The target is a bacterial ester cyclase: MHPNEMLVRRWFQEVWNERRLEAADELLCEDCAATDLHSGAGRSREEMKQLCTRLQQAIPDITFTVEEVLAADDRVALRWRARGSAAGPAGPVPVDIGGLSFAHIEGGRATRIWDAWDKLGLLQQLGHIPRELDPAAML

The starting binder is a nanobody, numbered sequentially along its chain: QVQLVESGGGLVQPGGSLRLSCAASRSISNYIFAGWYRQAPGKERESVASHIGPGLTFYADSVKGRFTISRDNAKNTVYLQMNSLKPEDTAVYYCTTLDMDKLIESWGQGTQVTVSS

Predicted starting complex, target first:
Amino acid sequence: MHPNEMLVRRWFQEVWNERRLEAADELLCEDCAATDLHSGAGRSREEMKQLCTRLQQAIPDITFTVEEVLAADDRVALRWRARGSAAGPAGPVPVDIGGLSFAHIEGGRATRIWDAWDKLGLLQQLGHIPRELDPAAML
Amino acid sequence: QVQLVESGGGLVQPGGSLRLSCAASRSISNYIFAGWYRQAPGKERESVASHIGPGLTFYADSVKGRFTISRDNAKNTVYLQMNSLKPEDTAVYYCTTLDMDKLIESWGQGTQVTVSS
Repeated sequence: MHPNEMLVRRWFQEVWNERRLEAADELLCEDCAATDLHSGAGRSREEMKQLCTRLQQAIPDITFTVEEVLAADDRVALRWRARGSAAGPAGPVPVDIGGLSFAHIEGGRATRIWDAWDKLGLLQQLGHIPRELDPAAML
Repeated sequence: QVQLVESGGGLVQPGGSLRLSCAASRSISNYIFAGWYRQAPGKERESVASHIGPGLTFYADSVKGRFTISRDNAKNTVYLQMNSLKPEDTAVYYCTTLDMDKLIESWGQGTQVTVSS
């Protein structure tokens, strides 16, 4: 297994699934720029830890599955899913959201991360918008 | 965390109008989703209207054409204009927002709307 593939698998397993936030200090550079493609805003390592904490509080049983990893040289691309029970208007709602990530890795730590995940799907699963969307209504 | 307070509910006759307001305790300009839900006695809470991003809106079939959701980010307020009100619209109305980056959902305590002759 490519060392950089092992790094991204440790990120999801140790930090997200096992809630070991201190493992982020081994996996991300301090000034790592983690960008959410929707907002364009970057997060440092410490801001990523804060995000992990907030998401784990919002979905206490959140679990990530790494579906596929492509690692070549200093670059990694992966598909993942996040599953859990989120609070909804009529009680807990199961959520199952897909995502893609791309990372640059130097010296055994991620230096840049770009994330995209299905925010529209989350709104649909929470019941905030219809699961069947009329394209004309979205124009 | 943002606090939401609904206002503008009350008693109105069929065919009347009300404008609900949802005041946020801090800026909601970064919240991609804002919405109105309602719960009638003995029924489950249901989505009424949703406002997403730069101005995409969705409405329940039962209110489409009669209700309009809007946002005023300068006032940190979400509105629901309710026209041609029917007795079936009688419910407690709740507003909600969601920070998609932090997955923080906020709900108000609700405002009563009663439509009766």

All structures and changes in binding described here come from computation, not experiment.

The first round gives the binder threonine in place of Phe33 and methionine in place of Asp101. Phe33, in CDR1, rests against the target's Leu123 and His128, while Asp101, in CDR3, lies near the like charge of target Asp36. Computed binding goes down sharply, and the starting design remains the reference. The variant has no reliable bound structure. Losing the aromatic ring may outweigh any relief of charge repulsion, though the two effects cannot be separated.

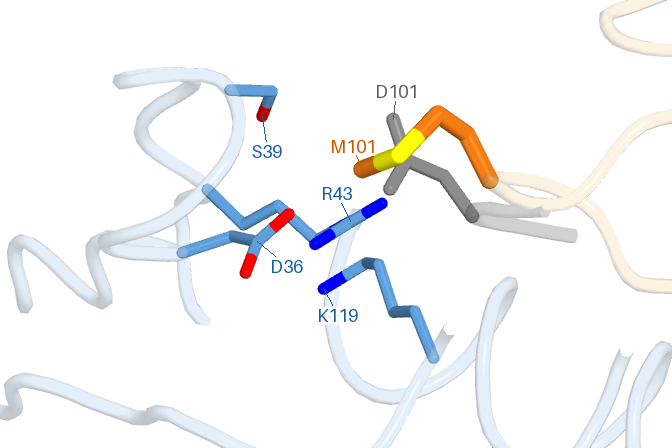
Methionine in place of Asp101 near target Asp36, Ser39, Arg43 and Lys119, with the old side chain gray, the new one orange and target residues blue. Only one of the repeated predictions is pictured each time, with dashes for its possible hydrogen bonds; the description keeps to bonds found in a majority of the models.

Next come lysine in place of Gly53, a CDR2 residue with no lasting contact, and phenylalanine in place of Leu103, which touches target Leu55 from CDR3. Predicted binding is much stronger, and this design becomes the reference. Lys53 remains unengaged, but Phe103 reaches target Ala58 and Leu122 as well as Leu55. Nearby, binder Asp101 gains a hydrogen bond to target Ser39, while Ile104 and the Lys102 backbone engage target Arg54. The larger ring probably fills a hydrophobic patch and settles the surrounding loop.

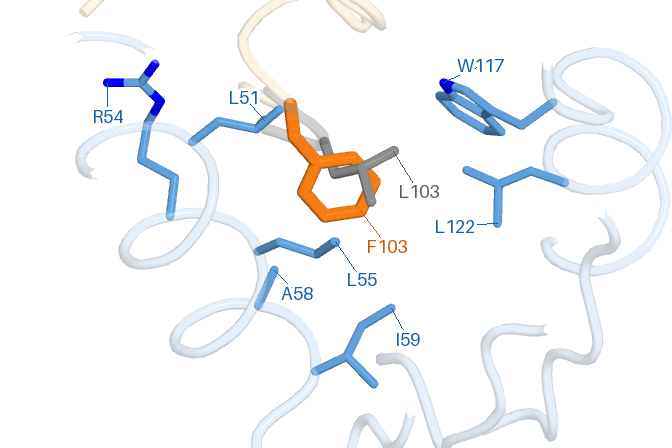
Phenylalanine in place of Leu103, among target Leu55, Ala58, Trp117 and Leu122.

The third round tries leucine in place of Ile52 and phenylalanine in place of Lys102. Ile52, in CDR2, contacts target Leu123 and Ile129, and the Lys102 backbone hydrogen-bonds to target Arg54. The pair is predicted to impair binding and is dropped. Leu52 only grazes the target. Phe102 lies against target Leu51 and Arg54, but the backbone bond and binder Ile104's contact disappear, perhaps costing more than the ring supplies.

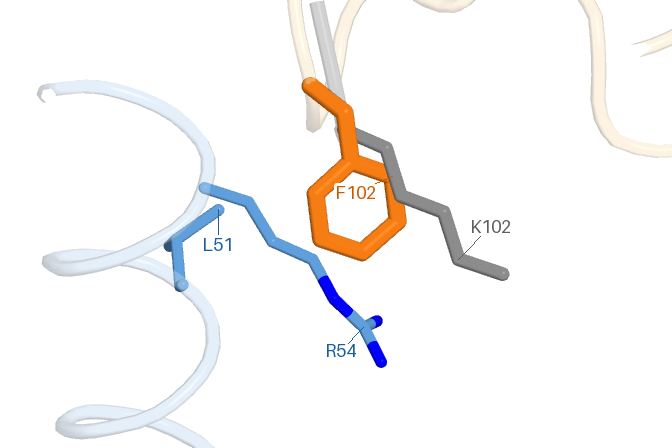
Phenylalanine in place of Lys102 beside target Leu51 and Arg54, with the old binder superimposed on the new pose.

Asparagine in place of Phe33 is then combined with leucine in place of Phe103. The first ring meets target Leu123 and His128, and the second meets Leu55, Ala58 and Leu122. The predicted loss is large, so the reference stands. No dependable binding mode emerges, plausibly because two separate patches lose aromatic packing at once.

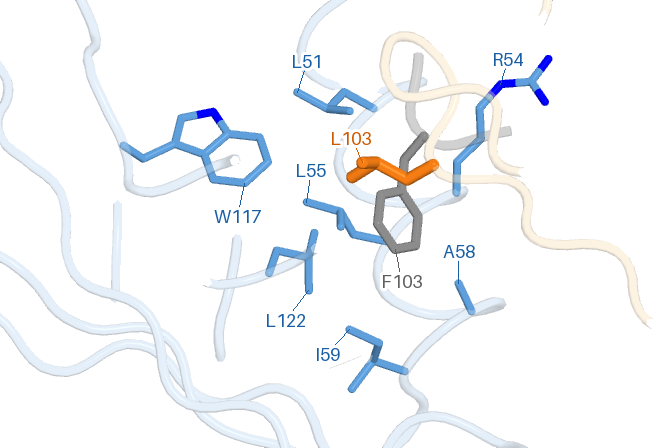
Leucine in place of Phe103, with target Leu55, Ala58, Trp117 and Leu122.

Round five puts leucine in place of Ile32, a CDR1 residue now without a steady partner, and arginine in place of Ile104, which leans on target Arg54. Predicted binding is weaker, and neither mutation is kept. Leu32 finds target Lys119 and Leu123, whereas Arg104 makes no persistent contact. A positive side chain may be a poor neighbor for the target's arginine.

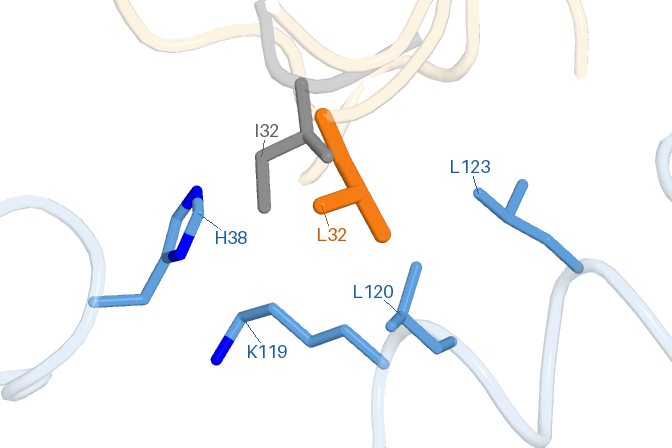
Leucine in place of Ile32, near target His38, Lys119 and Leu123.

The binder next receives leucine in place of Phe33 and tyrosine in place of Asp101. Phe33 covers target Leu123 and His128. Asp101, although close to target Asp36, hydrogen-bonds to the target's Ser39 and forms salt bridges with its Arg43 and Lys119. The mutations are predicted to destabilize the complex greatly and are discarded. Leu33 retains both partners, but Tyr101 only skims the polar site, so the missing salt bridges and hydrogen bonds are a likely contributor.

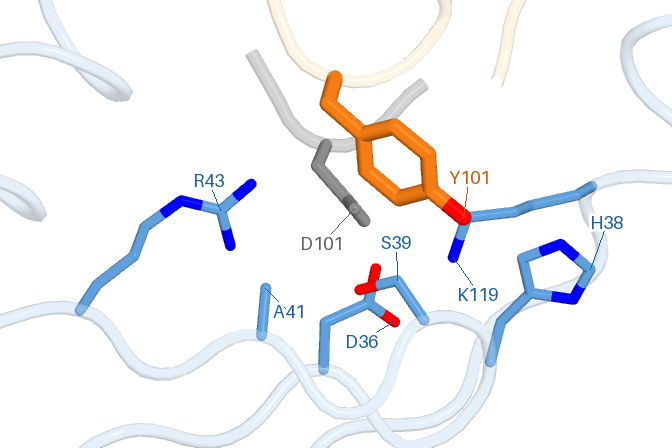
Tyrosine in place of Asp101, among target Asp36, Ser39, Arg43 and Lys119.

Methionine in place of Ile32 and serine in place of Glu105 follow. Ile32 has no steady contact, and Glu105, in CDR3, only brushes target His128. Computed binding is essentially unchanged, and the reference is retained. Neither new side chain engages the target, suggesting that these positions contribute little in this design.

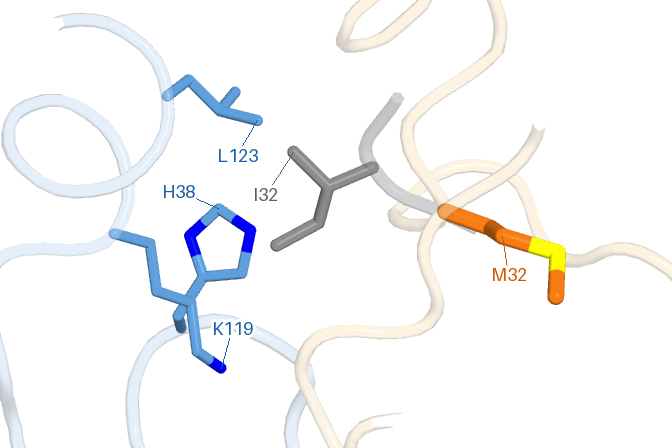
Methionine in place of Ile32, with target His38, Lys119 and Leu123.

In round eight, leucine in place of the unengaged Ile32 accompanies asparagine in place of Phe33, the partner of target Leu123 and His128. Predicted binding is far weaker, and the reference holds. The variant cannot be placed on the target with confidence. As in the other rounds with a small polar residue at 33, the missing ring is the likeliest cause.

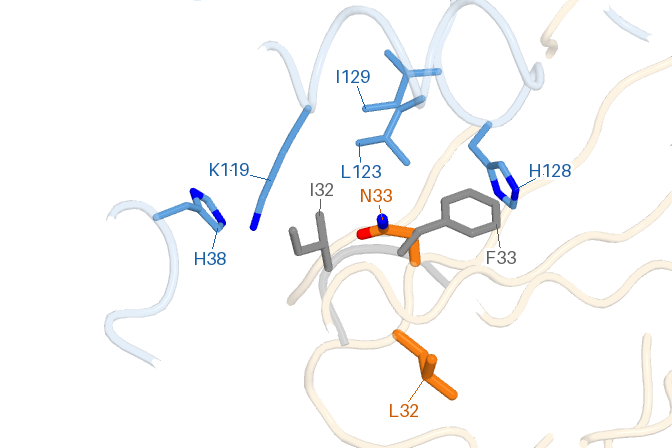
Asparagine in place of Phe33 and leucine in place of Ile32, near target Lys119, Leu123 and His128.

Leucine in place of Ile52 returns, now with leucine in place of Met100. Ile52 touches target Leu123 and Ile129, while Met100, in CDR3, lies among target Trp117, Lys119, Leu122 and Leu123. Computed binding goes up, and both mutations enter the reference. Leu52 keeps target Ile129, and Leu100 keeps all its partners but Leu122, so the contacts do not explain the gain. Leucine, being less flexible than methionine, may lose less freedom in the complex.

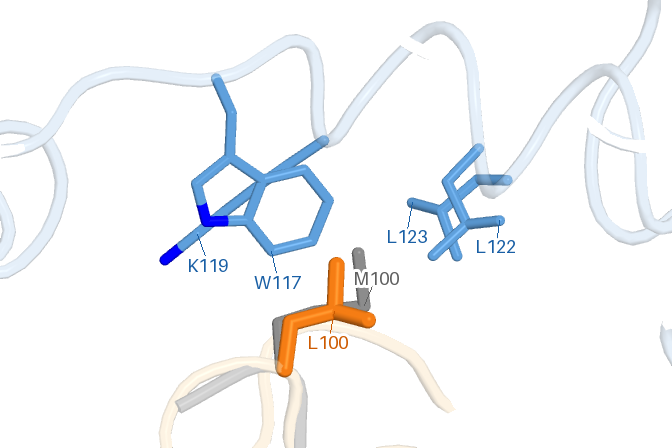
Leucine in place of Met100, against target Trp117, Lys119, Leu122 and Leu123.

Round ten introduces tyrosine in place of Phe33, which sits on target Leu123 and His128, and arginine in place of Lys102, whose backbone bonds to target Arg54. Together they are predicted to improve binding, giving a new reference. Tyr33 preserves the packing on both residues and adds a hydrogen bond to His128, while Arg102 makes only glancing contact. The added hydroxyl seems the likelier source of the gain, although it is not tested alone.

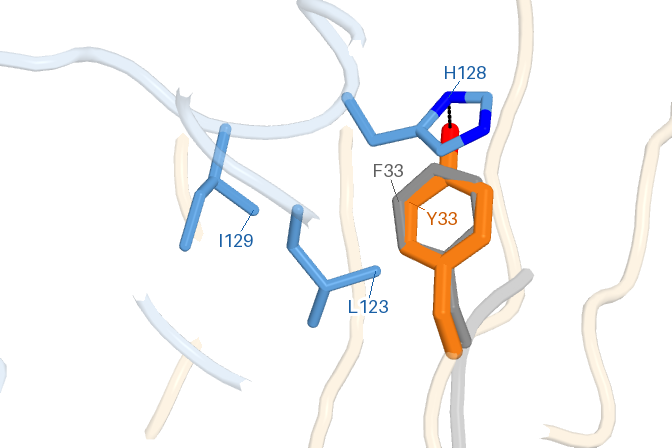
Tyrosine in place of Phe33, beside target Leu123, His128 and Ile129.

The following variant carries methionine in place of Tyr33 and isoleucine in place of Leu52. Both old residues touch target Leu123, with Tyr33 also holding His128 and Leu52 reaching Ile129. The result is a predicted loss, and the reference stays. Met33 meets only His128, without a hydrogen bond, and Ile52 sits loosely, so the fit around target Leu123 probably suffers.

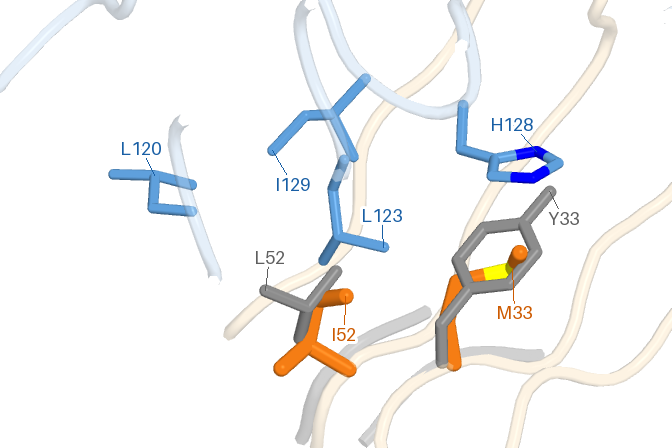
Methionine in place of Tyr33 and isoleucine in place of Leu52, near target Leu123, His128 and Ile129.

Within CDR3, round twelve puts tyrosine in place of Leu98 and valine in place of Ile104. Leu98 lightly touches target Leu123, Leu126 and His128, and Ile104 rests on target Arg54. Computed binding goes down steeply, and the pair is rejected. Tyr98 presses against target Leu122, Leu123 and Leu126, but binder Val104 and Ile32 disengage and Leu100 loses target Trp117. The bulky ring may gain its contacts by displacing its neighbors.

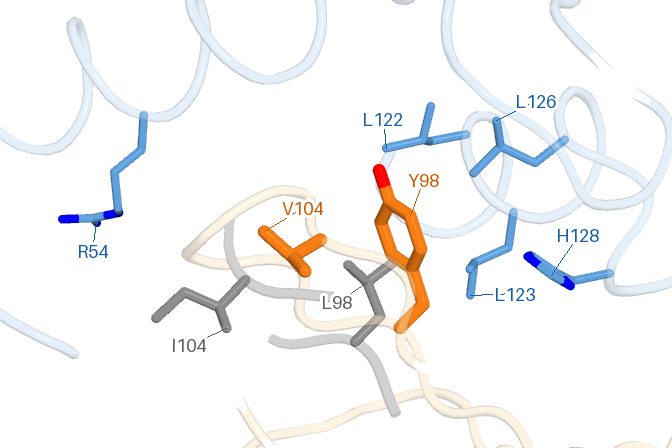
Tyrosine in place of Leu98 and valine in place of Ile104, with target Arg54, Leu122, Leu123 and Leu126.

CDR2 then takes leucine in place of Ser50, which hydrogen-bonds to the backbone of target His128, and glutamate in place of Leu56, which contacts target Met138. This is predicted to destabilize the complex and is not carried forward. Leu50 reaches target Leu123 and Ile129, and Glu56 bonds to target His38, but the hydrogen bonds from binder positions 50 and 33 to His128 are gone. The new contacts, including one from binder Ser47 to the His128 backbone, apparently fail to compensate.

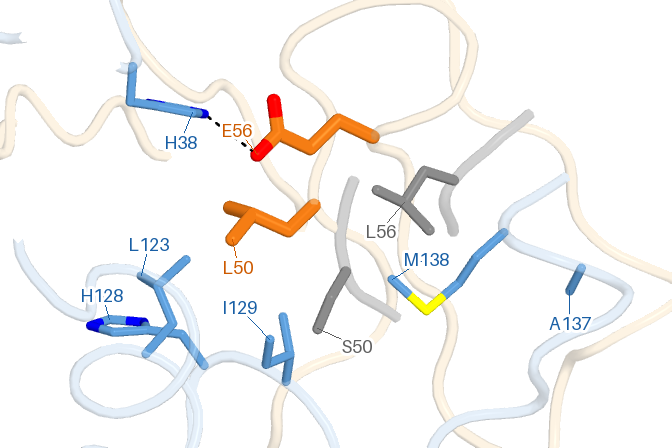
Leucine in place of Ser50 and glutamate in place of Leu56, with target His38, His128, Ile129 and Met138.

Round fourteen pairs glycine in place of Leu56, the partner of target Met138, with tyrosine in place of Glu105, which now hydrogen-bonds to target His128. Predicted binding weakens, leaving the reference as it is. Tyr105 both bonds to and lies against His128, but Gly56 merely grazes target Ala137, and binder Leu52 and Ile104 lose packing. Uncovering Met138 is a plausible part of the cost.

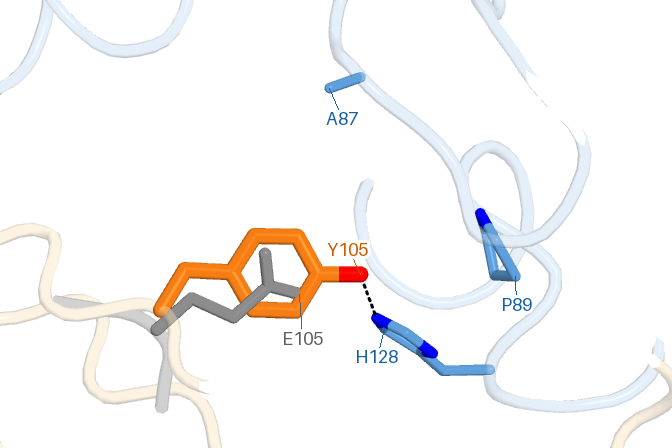
Tyrosine in place of Glu105, near target Ala87, Pro89 and His128.

Arginine in place of Ser50 and lysine in place of Leu98 come next. Ser50 bonds to the target's His128 backbone, and Leu98 brushes its Leu123, Leu126 and His128. A large predicted loss follows, and both are set aside. The new residues both contact His128, and Arg50 keeps the backbone bond, yet binder Tyr33 and Tyr37 lose hydrogen bonds to target His128 and Gly127, respectively. Two long cations probably crowd this partly hydrophobic site.

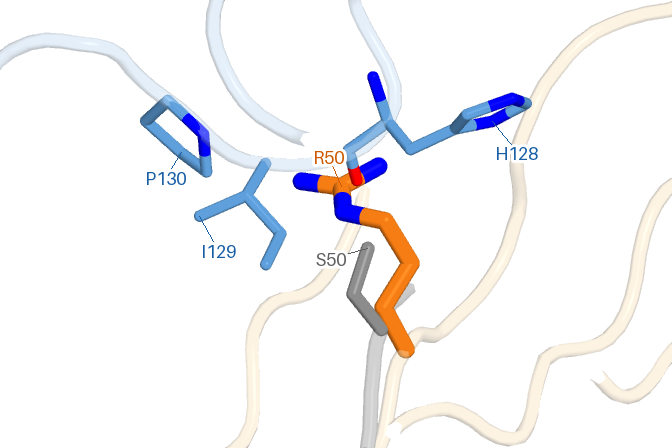
Arginine in place of Ser50, beside target His128, Ile129 and Pro130.

Round sixteen brings glutamine in place of Tyr33 and leucine in place of Phe58. Tyr33 holds target Leu123 and His128, while Phe58, in CDR2, spans target Ile129, Pro130 and Leu133. The combination is predicted to impair binding severely and is dropped. There is no trustworthy complex to inspect, but neither replacement offers the broad, flat face these surfaces seem to favor.

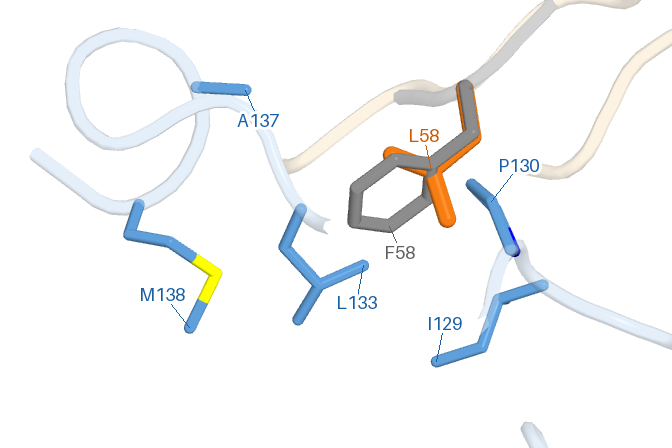
Leucine in place of Phe58 near target Ile129, Pro130 and Leu133, with the variant superimposed on the reference pose.

Phenylalanine in place of Leu52 is then tried with tryptophan in place of Phe58. The old residues share target Ile129, with Leu52 also on Leu123 and Phe58 on Pro130 and Leu133. Predicted binding is much weaker, and the reference remains. Phe52 keeps its partners, but Trp58 retains only Pro130, suggesting that the two larger side chains do not fit well together.

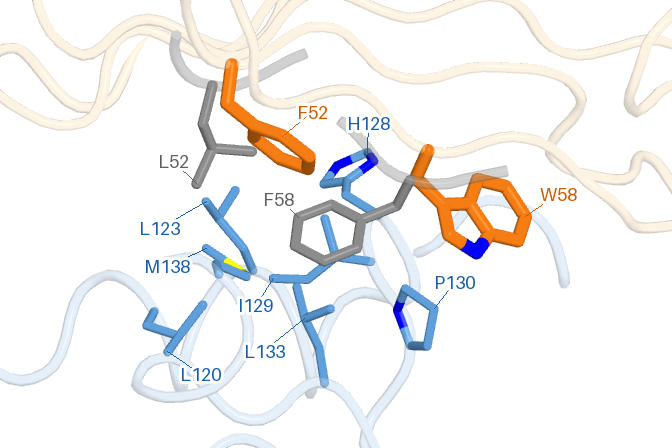
Tryptophan in place of Phe58 and phenylalanine in place of Leu52, with target Leu123, Ile129, Pro130 and Leu133.

Round eighteen uses phenylalanine in place of Leu56, which lies on target Met138, and threonine in place of Glu105, which bonds to target His128. Computed binding goes down, and neither is adopted. Phe56 still meets Met138, but Thr105 makes no steady contact, and binder Asp101 and Ile104 lose packing. The lost hydrogen bond may matter here, although serine was tolerated at 105 when the glutamate was scarcely engaged.

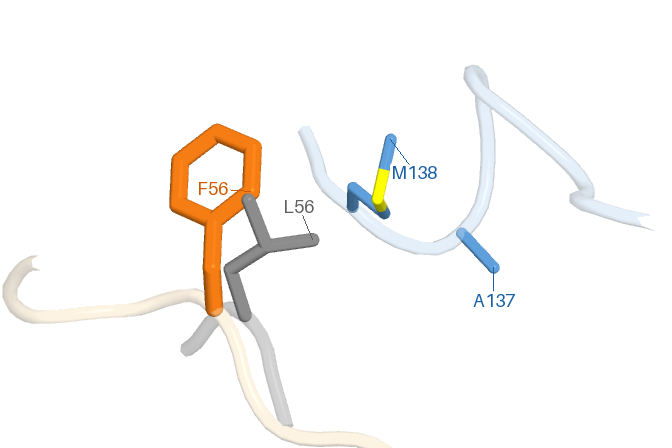
Phenylalanine in place of Leu56, beside target Ala137 and Met138.

The best design is the reference from round ten, which carries Tyr33, Leu52, Lys53, Leu100, Arg102 and Phe103. Its interface is modelled with confidence, and its predicted binding is far stronger than that of the starting nanobody.

Its sequence is: QVQLVESGGGLVQPGGSLRLSCAASRSISNYIYAGWYRQAPGKERESVASHLKPGLTFYADSVKGRFTISRDNAKNTVYLQMNSLKPEDTAVYYCTTLDLDRFIESWGQGTQVTVSS

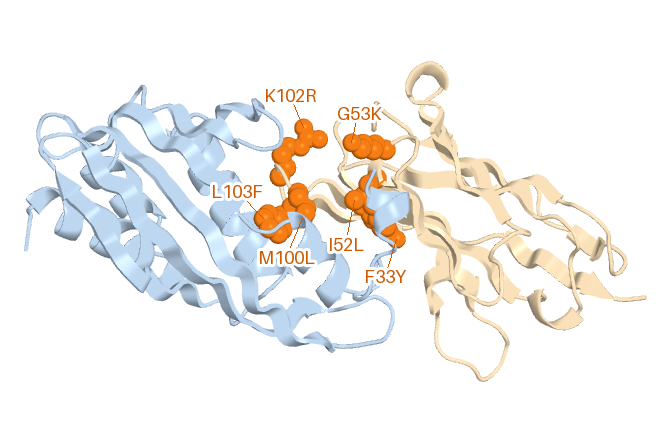
The whole final complex, with the target pale blue, the binder pale orange and side chains that differ from the start as orange spheres.

The predictions favor a binder that covers the target's hydrophobic patches while keeping its hydrogen bonds around target His128, though paired mutations leave individual contributions inferred. Binder position 33 does best with an aromatic ring, preferably tyrosine, which joins Ser50, Glu105 and framework Tyr37 in bonding to His128. Phenylalanine suits position 103, against target Leu55 and Leu122, and position 58, across target Ile129, Pro130 and Leu133. Medium aliphatic side chains complete the packing: leucine at 52, 56 and 100, and isoleucine at 104. Aspartate at 101 complements target Arg43 and Lys119, while binder positions 53 and 102 make little direct contact. The predictions argue against nonaromatic residues at 33, added bulk at 52 and 58 together, bulky or positive residues at 50 and 98, and new contacts that come at the expense of the established ones.